# Design review: a minibinder against flavodoxin

The target is flavodoxin from Bacillales; the sequence may be one domain of it.

Target sequence: MAKIVIAYASMSGNTEEIADLLKESIVPFEHEIEVLEIEQMDVNDLLDYDGILIGSYTWGDGDLPYETDDFYEDLLTLDLTGKKAAVFGSGDHAYPKFCAAVDLLEERLKECNAELIQDGLKVELTPETQEEIDHCVDFAVNFASKIGD

Starting binder, a 93-residue minibinder: QSLEELREEFYRRVREALAAVGTPELKAKFQQLRAARRDYMHRLMSLIQEKQAAGKGLDDPELAALWEEVNETMAFYKEVGDYLRAAIAEQDQ

Modelled complex:
Amino acid sequence: MAKIVIAYASMSGNTEEIADLLKESIVPFEHEIEVLEIEQMDVNDLLDYDGILIGSYTWGDGDLPYETDDFYEDLLTLDLTGKKAAVFGSGDHAYPKFCAAVDLLEERLKECNAELIQDGLKVELTPETQEEIDHCVDFAVNFASKIGD
Amino acid sequence: QSLEELREEFYRRVREALAAVGTPELKAKFQQLRAARRDYMHRLMSLIQEKQAAGKGLDDPELAALWEEVNETMAFYKEVGDYLRAAIAEQDQ
Repeated sequence: MAKIVIAYASMSGNTEEIADLLKESIVPFEHEIEVLEIEQMDVNDLLDYDGILIGSYTWGDGDLPYETDDFYEDLLTLDLTGKKAAVFGSGDHAYPKFCAAVDLLEERLKECNAELIQDGLKVELTPETQEEIDHCVDFAVNFASKIGD
Repeated sequence: QSLEELREEFYRRVREALAAVGTPELKAKFQQLRAARRDYMHRLMSLIQEKQAAGKGLDDPELAALWEEVNETMAFYKEVGDYLRAAIAEQDQ
């Protein structure tokens, strides 16, 4: 049993729906799971967890949204050595740089010495089709199985 | 609180944080600025979402003006935030 945080920022509810689906998919692994909004947390809270899932939507021309930009900068104060992490996000292919916030957060987590244990999950808006839902479930299951190692 | 009041509070907190550079109060003033910015941005995004739910698109001048205000505020805050973080780092050395 490990302690996992899912920390997310969501504007229209899209990223929140992804976070909820990830949480529900991890439940069978019997880890301790907390779901938190990035705006409401101190980056030092991350040090309490074994597994870290960070989720964000992408803003404007490939930028971090207002909820995550201070968090992104604050991450530079942490050493996440020994922590396993992955990133997820919602985007819209109508805009350039689809899900660029995922890429930015992955790079920052590497700078903080976290182990990125899988590729980021990038979702068009919200998972609606069974194929899209299965992709999110597979991402969550893979993460939860690796935290247990 | 109205959008105008939140906008005024945000700019007031910017001025207060900038004036606090070089003083022990800088970190606390920056935290107050962060909170004011969140409240202001939440209100702007809420107004945008209301118009989108009412079926408005980017050809609506009010929705376009709200998006412009969001983008301008984020660009401005990035500049201020970068400066204030650098100032905090210098004080901690």

Every structure and every outcome below is computed, not measured at the bench.

## Design 1: D82H

The mutation is D82H, on helix 3 of the binder. Versus the starting design, this variant is probably the stronger binder, and by a large margin. In the baseline, the binder's D82 sits close to the target's E73, so two negative charges face each other with nothing to offset them. The histidine at the same position makes a hydrogen bond to E73 instead. The likely reason for the gain is that a repulsive pairing is replaced by an attractive one, since histidine carries no negative charge and can hydrogen-bond to an acid. D82H is carried forward, and the design containing it is the new baseline.

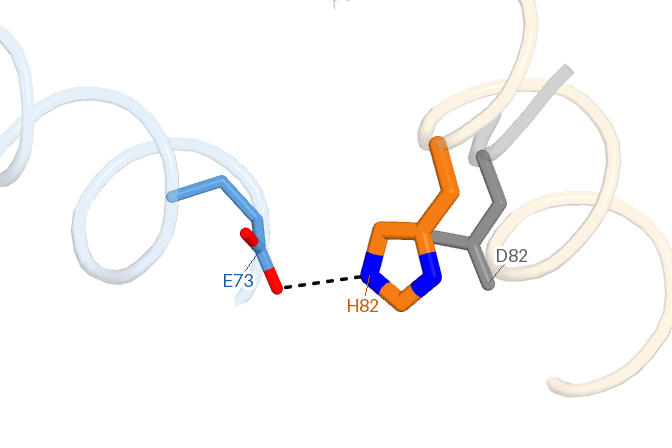
D82H beside target residue E73, with the old side chain in gray, the new one in orange and the target in blue. Each close-up shows one of several predicted models, with close polar atoms joined by dashes; only those that persist from model to model count as bonds in the text.

## Design 2: R85Y

This entry changes one residue, R85Y, also on helix 3 of the binder. The predicted verdict is an impaired binder, by a plain margin. R85 in the baseline forms salt bridges with the target's D70 and D74, hydrogen-bonds to the backbone of D70 and lies against E73. Y85 keeps the contact with E73 and a hydrogen bond to D70, but it has no charge to offer. Elsewhere, the binder's K78 gains a salt bridge with target D63, while N71 loses its hydrogen bond to W59 and H82 loses its bond to E73. The loss of positive charge among acidic residues probably matters most, though the shifts elsewhere may contribute. The baseline keeps R85.

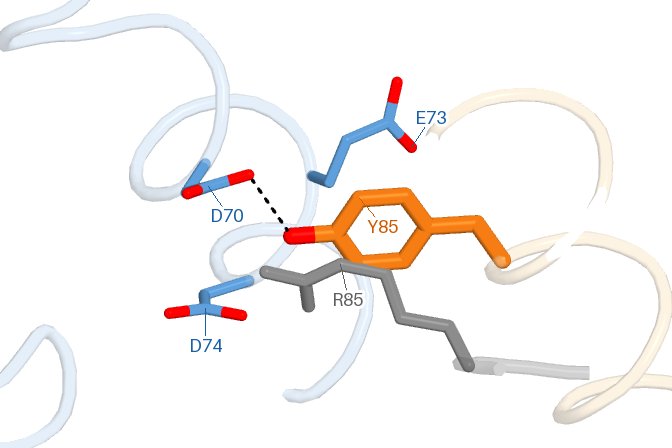
R85Y with target residues D70, E73 and D74.

## Design 3: R85V

The same position is mutated again, this time R85V. Flag it as probably much looser than the baseline. Valine is short, uncharged and unable to hydrogen-bond through its side chain, so the salt bridges to target D70 and D74 vanish and only a slight contact with E73 remains. K78 again picks up a salt bridge with D63, but the binder's H42 loses its contacts with target E39 and Y66. A plausible reading is that a small greasy side chain leaves the acids here without a partner. The baseline is unchanged.

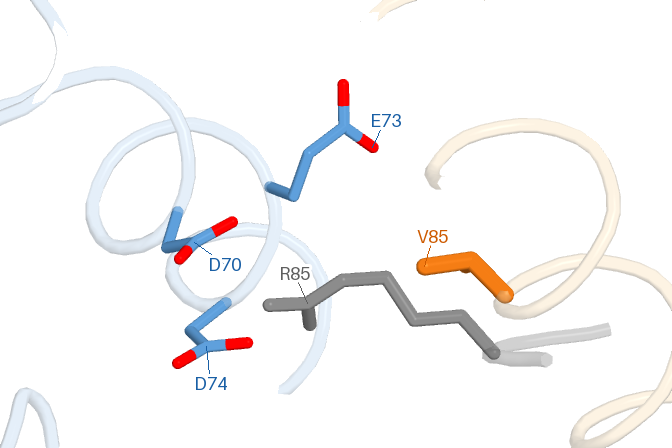
R85V with target residues D70, E73 and D74.

## Design 4: R37K/Q49M/W67L

Three mutations arrive together: R37K and Q49M on helix 2, and W67L on helix 3. Predicted binding affinity turns out higher, by a plain margin. K37 reproduces what R37 does, with salt bridges to the target's D69 and D70 and a hydrogen bond to the backbone of Y66. Q49 has only a marginal contact with target M11, whereas M49 rests firmly against it. L67 still covers W59, as the larger tryptophan does. M74 also gains contact with D69, while H42 loses its interactions with E39 and Y66.

The clearest local improvement is the one at position 49, where a nonpolar side chain now meets a nonpolar partner, but the three mutations are not separated, so none can claim the credit. All three are carried forward, alongside D82H, in the new baseline.

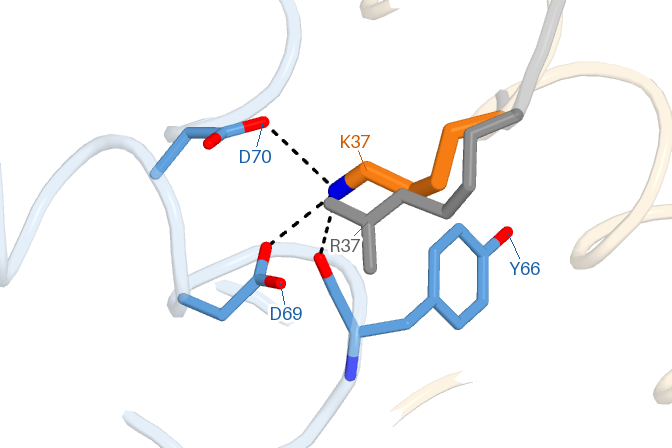
R37K, one of three joint mutations, with target residues Y66, D69 and D70.

## Design 5: R85E

Position 85 on helix 3 changes once more, to R85E. Were the binder to take on this mutation, the expected result would be a plain loss of binding. The baseline arginine bridges target D70 and D74 and lies against E73. Glutamate still touches E73, but now as a like charge close to both E73 and D74. H42 regains a hydrogen bond to Y66, which evidently does not compensate. Charge repulsion is the natural inference. The baseline stands.

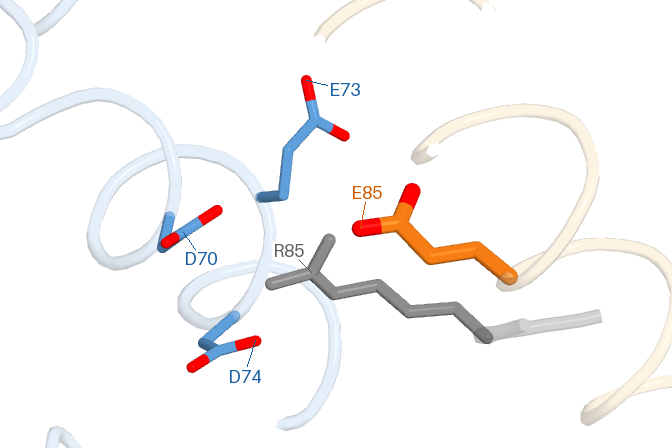
R85E with target residues D70, E73 and D74.

## Design 6: M45F/M74L/Y77H

This design combines M45F on helix 2 with M74L and Y77H on helix 3. Versus the baseline, it is probably a much weaker binder. F45 touches the same target residues as M45 does: M11, W59 and Y66. L74 keeps Y66 but gives up D69. The largest visible change is at position 77, where the tyrosine's hydrogen bond to D70 and its close contact there shrink to a faint touch on D69 and D70. That loss may explain much of the drop, but the three mutations cannot be told apart. None is kept.

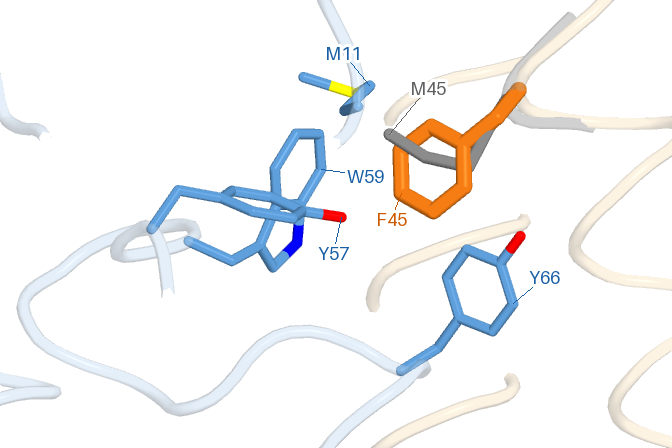
M45F, one of three joint mutations, with target residues M11, Y57, W59 and Y66.

## Design 7: K37R/M45A/N71I

The mutations are K37R and M45A on helix 2, and N71I on helix 3. The predicted verdict is a severely impaired binder. In the baseline, K37 bridges target D69 and D70, M45 covers M11, W59 and Y66, and N71 hydrogen-bonds to W59. For the variant, the model does not settle on a reliable placement of the binder, so there are no new contacts to compare. Alanine does remove most of a nonpolar side chain, and isoleucine cannot replace asparagine's hydrogen bond, but which change does the damage remains open. The baseline stays as it is.

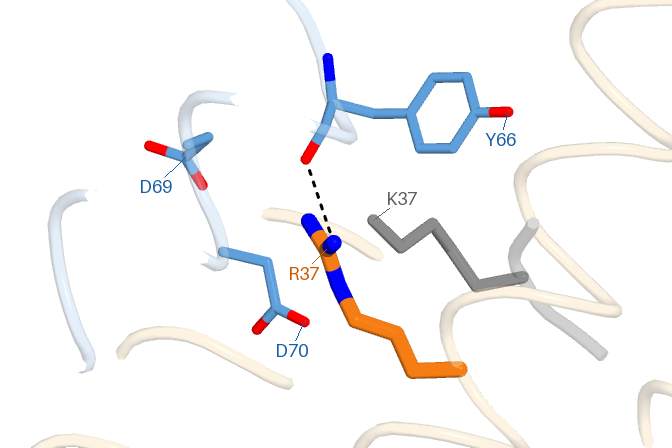
K37R, one of three joint mutations, with target residues Y66, D69 and D70.

## Design 8: R34Q/N71Q/M74L

Here R34Q on helix 2 joins N71Q and M74L on helix 3. Flag the combination as probably far looser than the baseline. R34 forms salt bridges with target D70 and D74; Q34 still lies against D70 but has no charge. Q71 swaps the hydrogen bond to W59 for a glancing contact with D63, and L74 holds Y66 while losing D69. H42 recovers its interactions with E39 and Y66, yet the design still falls well behind. Lost charge pairing is a reasonable suspect, without being isolated. Nothing is carried forward.

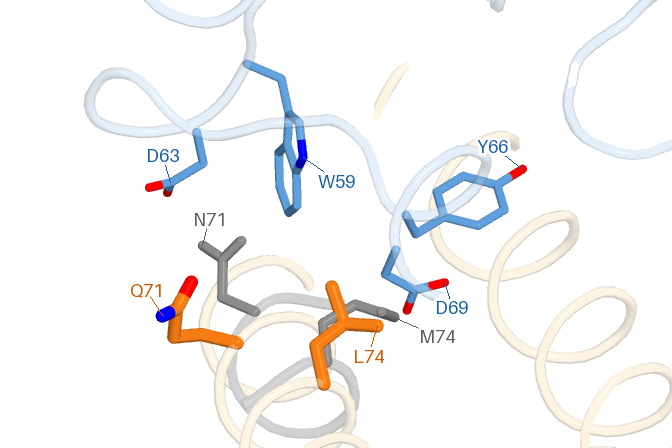
M74L and N71Q, two of three joint mutations, with target residues W59, D63, Y66 and D69.

## Design 9: R38L/Y77F/R85V

This design carries R38L on helix 2, with Y77F and R85V on helix 3. Predicted binding affinity turns out much lower. R38 lies along target E39, while L38 turns to Y66 instead. F77 keeps the contact with D70 but, lacking a hydroxyl, not the hydrogen bond. V85 has no lasting contact with the target, so the salt bridges to D70 and D74 are gone. The shared theme is polar and charged partners withdrawn from acidic residues, and R85V also fares badly alone on the earlier baseline. The shares of the other two stay unknown. The baseline holds.

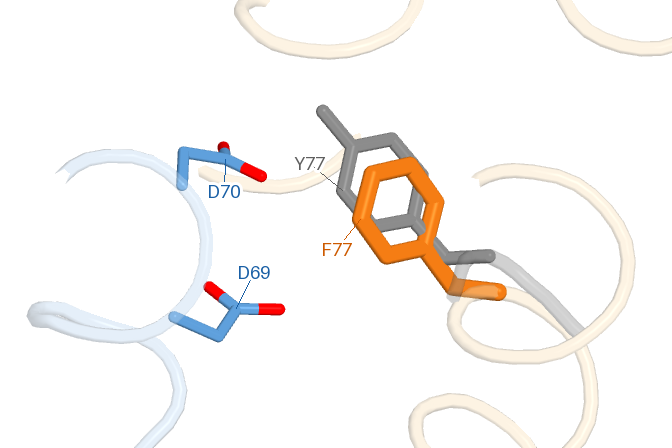
Y77F, one of three joint mutations, with target residues D69 and D70.

## Design 10: H42F/V70W/Y77R

H42F on helix 2 is combined with V70W and Y77R on helix 3. Were the binder to take on all three, the expected result would be a large loss of binding. Locally the contacts look respectable: F42 meets target Y66 more fully than H42 does, W70 covers W59 and hydrogen-bonds to D63, and R77 forms a salt bridge with D69. The cost appears elsewhere, as K37 loses its bond to the backbone of Y66, L67 leaves W59, and N71 loses its hydrogen bond to W59. Perhaps the bulkier side chains disturb their neighbors, but the mutations are not separated. The baseline is retained.

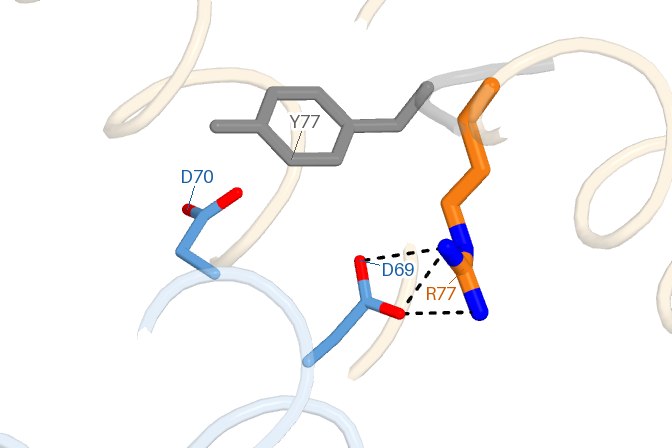
Y77R, one of three joint mutations, with target residues D69 and D70.

## Design 11: M74K

A single mutation on helix 3, M74K, is tested. Versus the baseline, this variant is probably a far weaker binder. M74 sits against target Y66 and D69. K74 makes only marginal contacts with W59, D63, L64 and D69, and forms no salt bridge despite the acids nearby. M45 and M49 also lose M11, and L67 loses W59. The inference is that a charged side chain suits this partly nonpolar spot poorly. The baseline keeps M74.

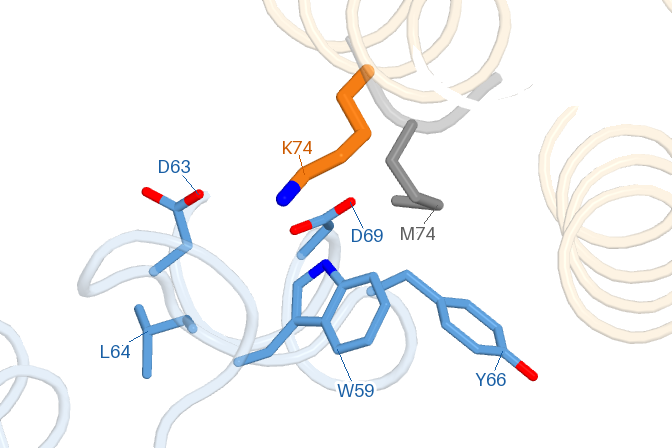
M74K with target residues W59, D63, L64, Y66 and D69.

## Design 12: R34K

R34K swaps one basic residue for another on helix 2. The predicted verdict is an equivalent binder. K34 still lies against target D70 and keeps the salt bridge with D74, though not the one with D70. Retaining the positive charge is probably what preserves the result. With no gain to bank, the baseline keeps R34.

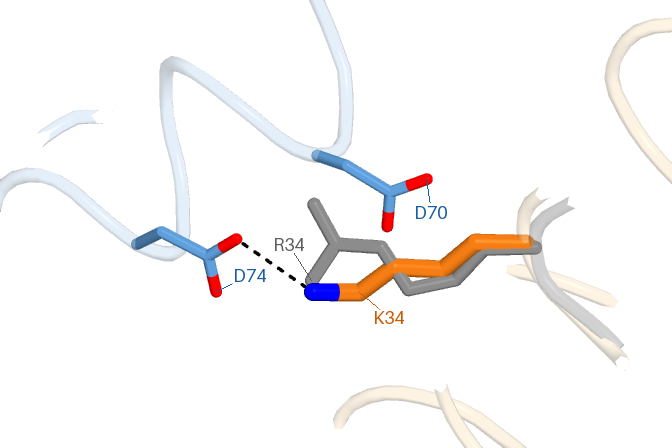
R34K with target residues D70 and D74.

## Design 13: R85Y

R85Y returns, now on the baseline that includes K37, M49 and L67. Flag it as probably looser, by a plain margin. Y85 stays against target E73 and hydrogen-bonds to D74, but both salt bridges of R85 are absent. As before, a hydrogen bond seems a poor substitute for the charge. R85 remains.

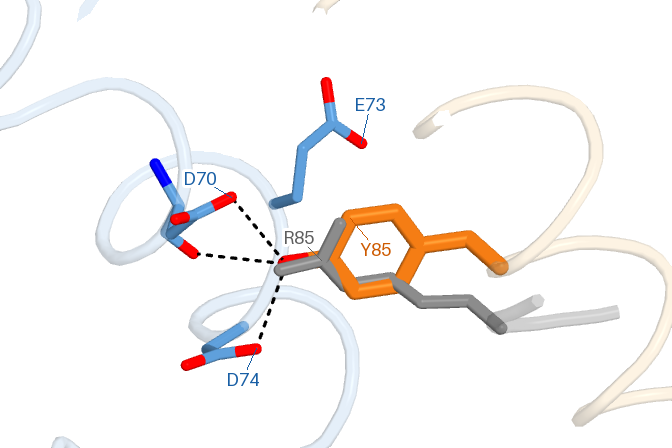
R85Y on the later baseline, with target residues D70, E73 and D74.

## Design 14: R34F

Position 34 on helix 2 now takes an aromatic residue, R34F. Predicted binding affinity turns out plainly lower. F34 still rests against target D70, but the salt bridges with D70 and D74 disappear. Contact alone is apparently not enough: an uncharged ring cannot pair with the acids. The baseline keeps R34.

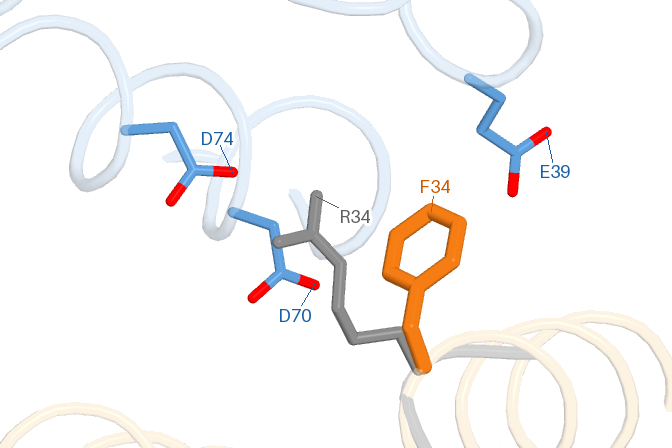
R34F with target residues E39, D70 and D74.

## Design 15: K37Y/H42I/H82N

The mutations are K37Y and H42I on helix 2, and H82N on helix 3. Were the binder to take on all three, a plain loss of binding would be expected. Y37 touches target Y66 and hydrogen-bonds to D69, but it gives up the salt bridges with D69 and D70. I42, like H42, makes only light contact. N82 keeps a faint touch on E73 without the hydrogen bond. M74 moves from D69 toward W59 and P65, and R34 loses its salt bridge with D70. Weaker pairing with the acids is the likely thread, with no single culprit. The baseline is not changed.

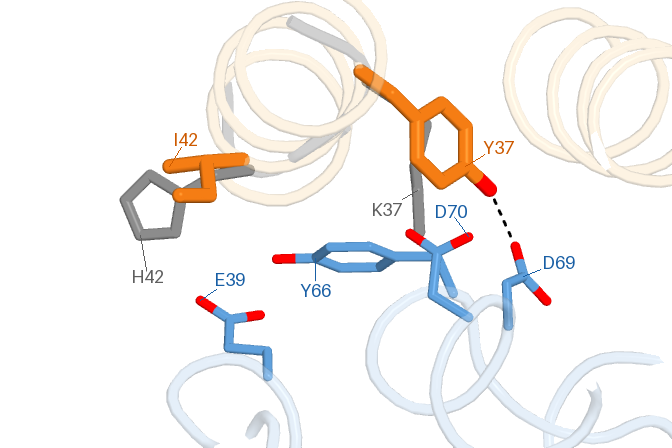
K37Y and H42I, two of three joint mutations, with target residues E39, Y66, D69 and D70.

## The final design

The best design is the baseline set by Design 4: the starting binder with D82H/R37K/Q49M/W67L. It is predicted to bind far better than the start.

Final binder: QSLEELREEFYRRVREALAAVGTPELKAKFQQLRAAKRDYMHRLMSLIMEKQAAGKGLDDPELAALLEEVNETMAFYKEVGHYLRAAIAEQDQ

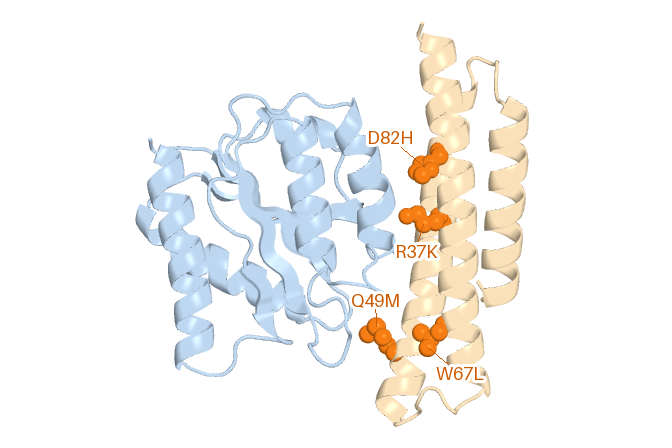
The whole final complex, with the target in pale blue, the binder in pale orange and the side chains that differ from the start as orange spheres.

## What this target wants from a binder

The predictions favor a binder that brings positive charge to the target's acidic cluster of D69, D70, E73 and D74. Position 85 is the firmest case: arginine outperforms tyrosine, valine and glutamate there. Position 34 wants a basic residue, with arginine and lysine about equal and phenylalanine worse. At 37, lysine makes the same salt bridges as arginine, but every comparison there involves other mutations.

Position 82, facing E73, favors histidine over aspartate by a wide margin; asparagine appears only in a losing combination. Position 77 probably wants its tyrosine, which hydrogen-bonds to D70, though histidine, phenylalanine and arginine are tried only alongside other changes.

The target's M11, W59 and Y66 call for nonpolar cover. Methionine at 74 is clearly preferred to lysine, and leucine there is unproven. Methionine at 45 and 49, leucine at 67 and valine at 70 fit the same pattern, with less certainty because none is tested alone. N71, bonded to W59, is also best left in place until a single mutation says otherwise.

What to avoid is acidic side chains near E73 and D74, uncharged replacements for R34 or R85, and a charge at position 74. A new contact is no guarantee either: several losing designs gain contacts in one place while giving up salt bridges or nonpolar cover in another.